# Reshaping a minibinder for ATP synthase subunit delta

Our target is ATP synthase subunit delta: MEEIAQVYSRALFEVAKEHGKLDVVREQLGQFADALEQNRDLAVFFFSPYFSTDEKKEGLRRAVDGADPTFVNFLQTLLERHRMPAIYRIRAEYERLWDQERKLLPVEVTSAIDLDEATVKSIGDRIGEQTGQQVELTSRVDPSILGGIVLRVGNQILDASIKHRLDQLRKHVAQA

We start from this 80-residue minibinder: SYMTELKIKLIKILIVYLIYEVNMSPKDKKKMKKIIKKILKYFRQMEKLDREGAPKKKFLKVLDKFTEAYREFDELIAQQ

A model of the two together, with the target as the first chain:
Amino acid sequence: MEEIAQVYSRALFEVAKEHGKLDVVREQLGQFADALEQNRDLAVFFFSPYFSTDEKKEGLRRAVDGADPTFVNFLQTLLERHRMPAIYRIRAEYERLWDQERKLLPVEVTSAIDLDEATVKSIGDRIGEQTGQQVELTSRVDPSILGGIVLRVGNQILDASIKHRLDQLRKHVAQA
Amino acid sequence: SYMTELKIKLIKILIVYLIYEVNMSPKDKKKMKKIIKKILKYFRQMEKLDREGAPKKKFLKVLDKFTEAYREFDELIAQQ
């Protein structure tokens, strides 16, 4: 059961990631699992052997009307394989994978000098050790940079004065 | 949140430090190591104060110390 839940949750996670739907699928999976926990008759309907797969699929269509097709197809697969009782463990594992994915912060370093992959990995590892924040560090060479480093963290470009930003942060904290 | 903004700034400081460290003189490495220790100390103090819901006045005092340590960092980097 636990290994099966890991297989299904990873499959769902990878398809959702490929289609850019990690957050939508996370929300819908959570809502569906919560509905089953809060409504025993609904859980009995989906978990019981007394209803056919076709009957459960029809009930599913009504229960998750308007849900993302990726998530709907996944639930139909669970019904076909008689794995719906694993849904709570699948949700828990999806949440774990989602947390890991969300903690990864993209960082791009632009400089006049190329940084080899071993150096980039070492920097990423040391940042993780010091801050608890995993980073995905990439390096790009731009010979027109006359010295120093330009950092892009997420979508923010970082040659702006950090001093100025700290002063703005101080004011923001004081106002609250 | 402002702790998220501070963590991003810390990550930027550490990346710059680790890249420049390779070519620093032994004297400058020693100086920089002390500065980085201060920056990390004040960041961790701010994390604790935020987690505990401490008064803003206390948080701002530590932020001022963090900002001053950053200015020392920035000055030493500029000399490289």

Every structure and binding effect we will discuss is computed rather than measured.

## Round 1: Y70->L

Let's begin on the binder's third helix with Y70->L. The tyrosine lies against target I162, K163 and L166.

Predicted binding is essentially unchanged, so the starting design remains our template, the best design so far. Leucine keeps only L166, which suggests that the ring's extra reach adds little.

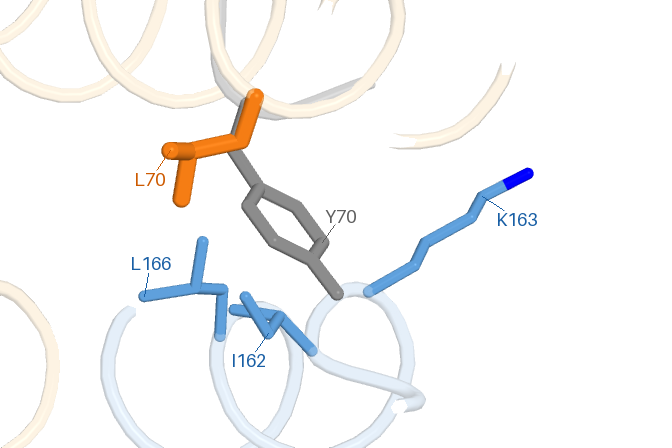
Y70->L, with the old side chain in gray, the new one in orange, and target I162, K163 and L166 in blue. In every panel, a dashed line is a polar contact in that particular model; the text counts only contacts that most of the models share.

## Round 2: I11->S and I19->Y

Now take two mutations on the first helix, I11->S and I19->Y. Binder I11 touches target I127 and Q133, while I19 sits among target V109, L115 and I149.

The pair is predicted to impair binding severely, and no reliable bound arrangement emerges. Serine may supply too little nonpolar surface, or tyrosine too much bulk; we cannot separate the two.

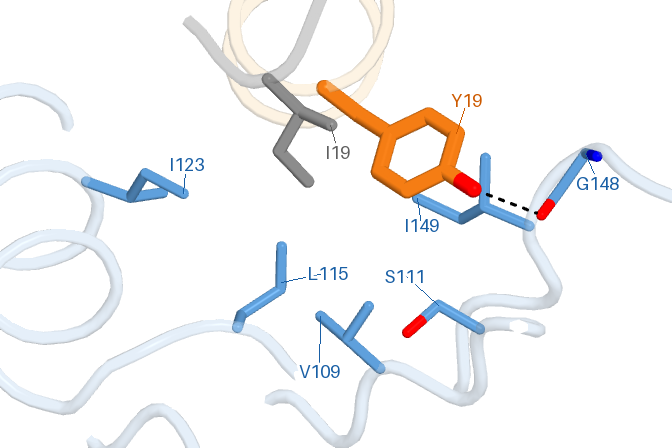
I19->Y among target V109, L115, I123 and I149.

## Round 3: K9->I and V16->I

On the same helix, consider K9->I and V16->I. The lysine rests against target R165 and L166, and the valine just grazes target L151.

Together they are predicted to improve binding, and both enter the template. I9 keeps the lysine's partners, while the larger I16 packs properly against L151. Removing a positive charge beside R165 could help, as could the fuller hydrophobic contact, but neither mutation earns the credit alone.

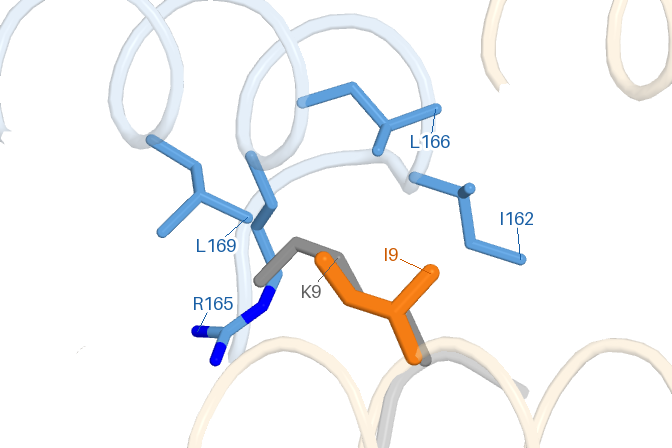
K9->I beside target I162, R165, L166 and L169.

## Round 4: I11->Y and L18->R

What about I11->Y with L18->R? Binder I11 meets target I127 and Q133; L18, two turns along, meets target I123, R126 and I127.

Here the prediction is greatly impaired binding, with no trustworthy placement of the binder. The ring may crowd its neighbours, and arginine would bring a positive charge close to R126.

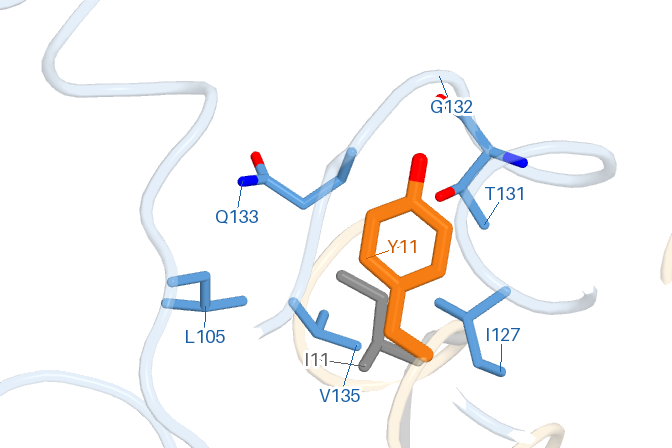
I11->Y, overlaid on the template's pose, with target L105, I127, T131 and Q133.

## Round 5: I11->T

With I11->T, we change only the isoleucine facing target I127 and Q133.

This alone is predicted to impair binding sharply. Yet threonine keeps I127, reaches target L105 and hydrogen-bonds to Q133. Those gains probably fail to repay the cost of putting a smaller, polar side chain in largely greasy surroundings.

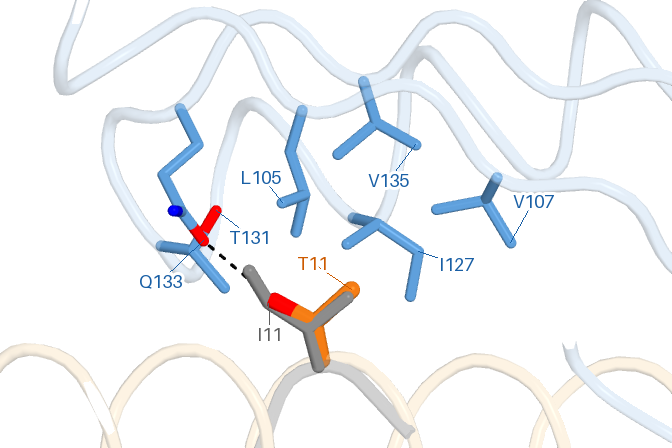
I11->T among target L105, I127, T131 and Q133.

## Round 6: E5->N and R44->S

Next come E5->N and R44->S. Binder E5 forms a salt bridge with target R165, and R44, on the second helix, hydrogen-bonds to target Q130.

We keep the template, because the combination is predicted to impair binding. N5 only brushes target R165 and L169, and S44 has no lasting partner on the target. From this pair alone, either lost polar interaction could be responsible.

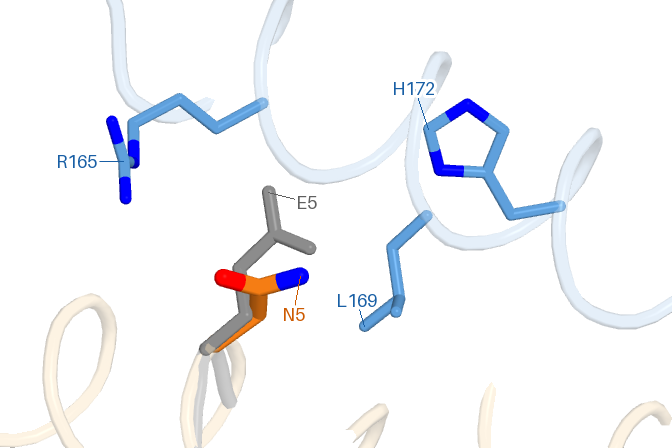
E5->N near target R165, L169 and H172.

## Round 7: I11->L and K56->P

This round pairs I11->L with K56->P. The isoleucine contacts target I127 and Q133; the lysine, on the third helix, hydrogen-bonds to the backbone of target A176.

These mutations are predicted to impair binding. L11 holds I127 but loses Q133, and P56 touches A176 without the hydrogen bond. Leucine's different branching may fit less well, and proline may also strain its helix.

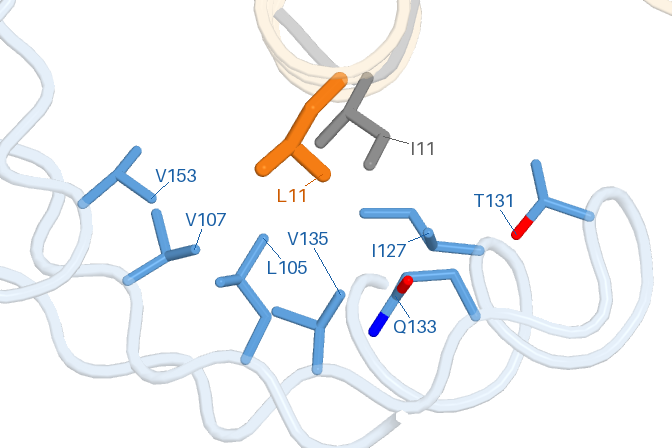
I11->L with target V107, I127, Q133 and V153.

## Round 8: Y2->N

Near the binder's amino terminus, Y2->N replaces a ring that leans on target L169 and V173.

The swap is predicted to impair binding, so tyrosine stays. Asparagine touches both of the same residues, so the list of partners doesn't explain the result. Plausibly, a small amide covers them less well than an aromatic ring.

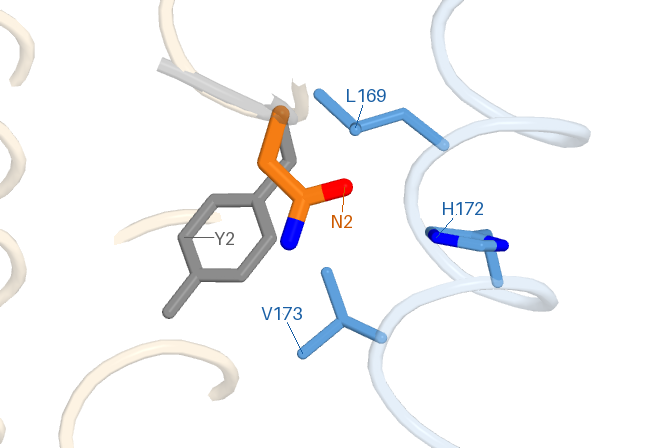
Y2->N beside target L169, H172 and V173.

## Round 9: I15->A

In the middle of the first helix, I15->A shortens a side chain that contacts target V107, I127 and L151.

Alanine is predicted to improve binding, and we carry it forward. It retains only L151, while binder I11 gains target T131. Perhaps the isoleucine is a little too bulky here, and trimming it lets the helix settle.

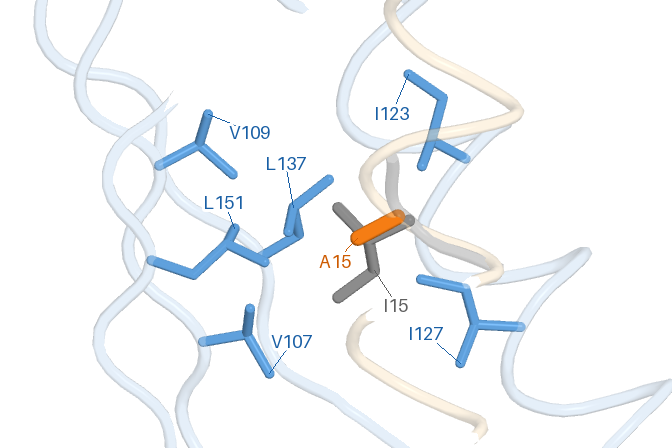
I15->A facing target V107, V109, I127 and L151.

## Round 10: I9->Q and V22->L

Now consider I9->Q with V22->L. Binder I9 lies along target R165 and L166, while V22, toward the far end of that helix, scarcely reaches target T119.

Both join the template, as the pair is predicted to improve binding. Q9 keeps the same partners, and L22 now rests against T119. Leucine's reach may help, and glutamine may offer a polar neighbour for R165 without the original lysine's charge. Their separate effects remain unknown.

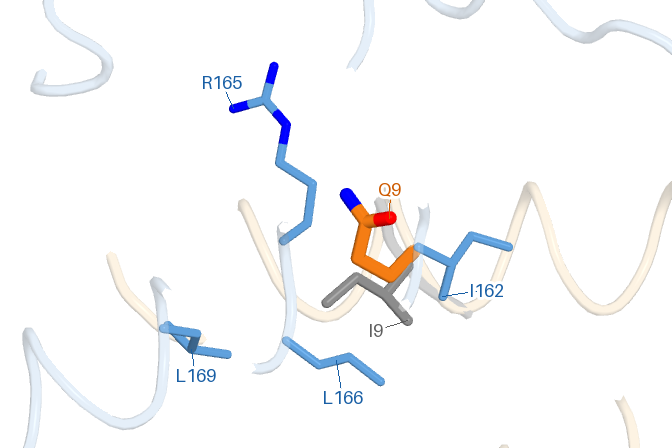
I9->Q alongside target I162, R165, L166 and L169.

## Round 11: I11->N and L40->H

Here we have I11->N and L40->H. In this template, binder I11 touches target I127, T131, Q133 and V135, and L40, on the second helix, touches target Q130.

Predicted binding is badly impaired, and the complex is too uncertain for us to read its contacts. A polar residue at binder position 11 echoes the threonine result, although histidine may contribute.

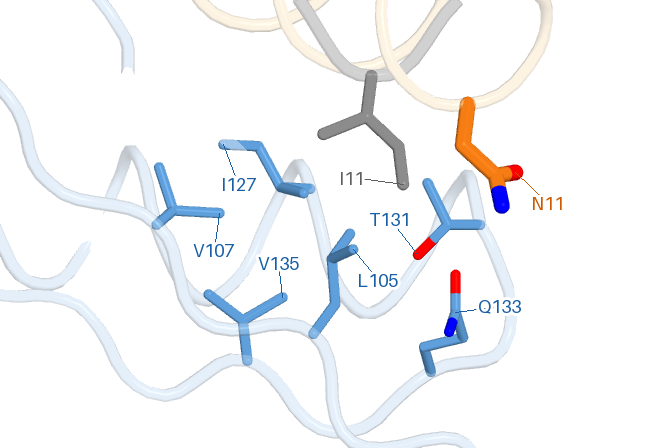
I11->N among target I127, T131, Q133 and V135.

## Round 12: L6->I and K12->H

Turn to L6->I and K12->H. Binder L6 contacts target L169. Binder K12 stretches across target L151, V153 and I162 and forms a salt bridge with target D159, despite the target's positive R165 nearby.

The two changes are predicted to impair binding. I6 still meets L169; H12 keeps L151 and I162 and adds target L158, but loses V153 and the salt bridge. Those losses offer a likely explanation, though we cannot rule out I6.

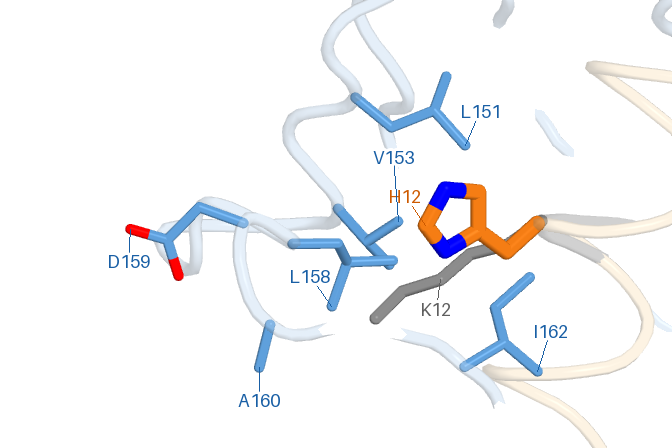
K12->H with target L151, V153, L158, D159 and I162.

## Round 13: I19->E

The single mutation I19->E changes the residue nestled among target V109, L115 and I149.

Glutamate is predicted to impair binding drastically, leaving no dependable pose. Burying a charge in this hydrophobic patch is probably costly. Taken with the earlier tyrosine pair, this suggests a site suited to a moderately sized aliphatic side chain.

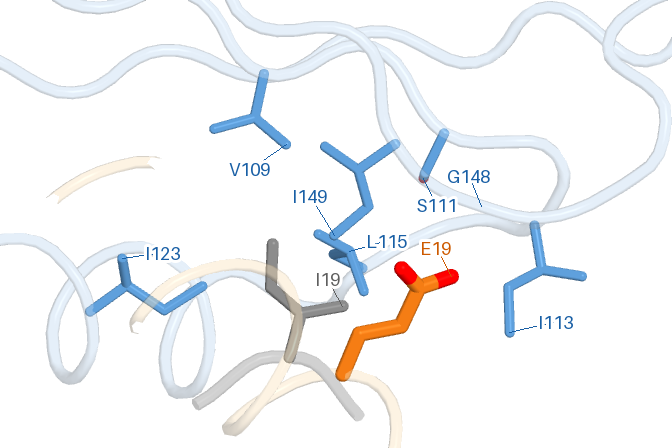
I19->E among target V109, I113, L115 and I149.

## Round 14: R44->S

Now we see R44->S by itself, replacing the arginine that hydrogen-bonds to target Q130.

Predicted binding hardly moves, and the template stands. Serine makes no persistent target contact, so that hydrogen bond appears dispensable. This points to E5->N as the likelier liability in round 6, although the template has since changed.

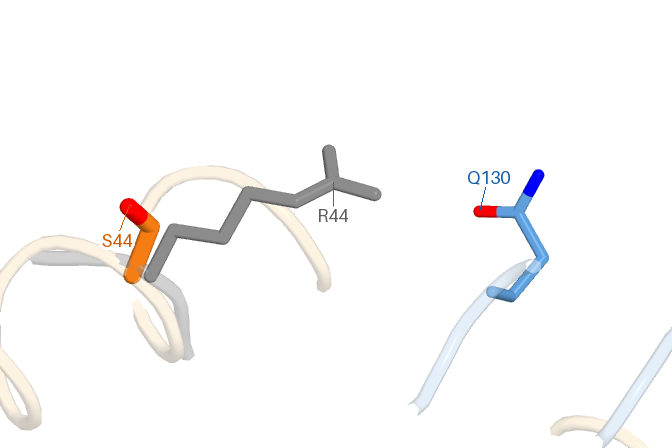
R44->S near target Q130.

## Round 15: S1->M and L63->K

Consider S1->M with L63->K. The binder's terminal serine has no stable target contact, whereas L63, on the third helix, sits against target L169 and R170.

This pair is predicted to impair binding heavily. Neither new residue holds on to the target, the binder shifts, and its Y2 and L6 lose their packing. Lysine probably disrupts a shared hydrophobic cluster, though its effect isn't isolated.

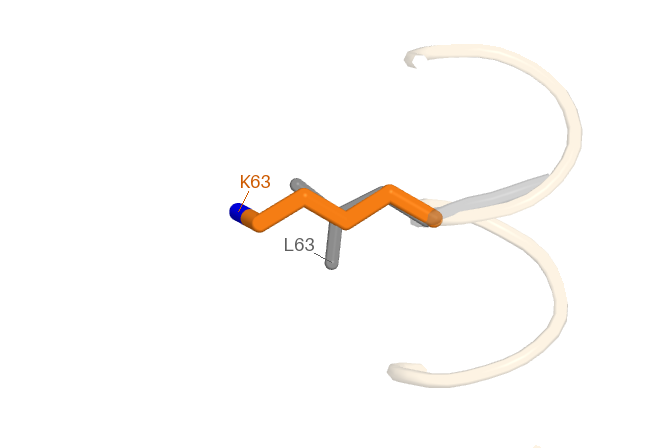
L63->K, with the template overlaid on the new pose and no target residue near enough to draw.

## What this target wants

The best design overall is the template from round 10: SYMTELKIQLIKILAIYLIYELNMSPKDKKKMKKIIKKILKYFRQMEKLDREGAPKKKFLKVLDKFTEAYREFDELIAQQ

Relative to the start, it carries K9->Q, I15->A, V16->I and V22->L, which together are predicted to improve binding greatly, with a confidently modelled interface.

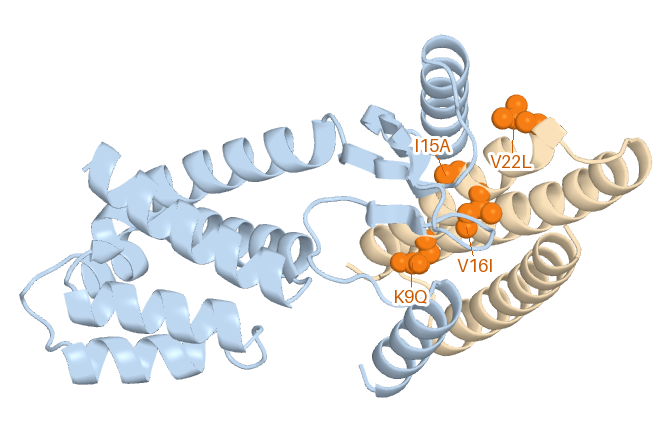
The final complex, with the target in pale blue, the binder in pale orange, and side chains that differ from the start as orange spheres.

So what do the predictions favor? The binder's first helix carries most of the interface, and the clearest preferences are for isoleucine at 11, against target I127, and at 19, against target V109, L115 and I149. Between them, small A15 is preferred to isoleucine. Binder Q9, I16 and L22 are supported only as members of pairs.

Against the target's helix around L169 and V173, the predictions favor aromatic Y2 and, less directly, hydrophobic L63 on the binder. The salt bridges from binder E5 to target R165 and from binder K12 to target D159 also look worth keeping, while binder positions 44 and 70 tolerate the smaller residues tried.

Above all, the predictions argue against polar side chains at binder position 11, a buried charge at 19 and probably 63, and possibly bulky rings at 11 and 19.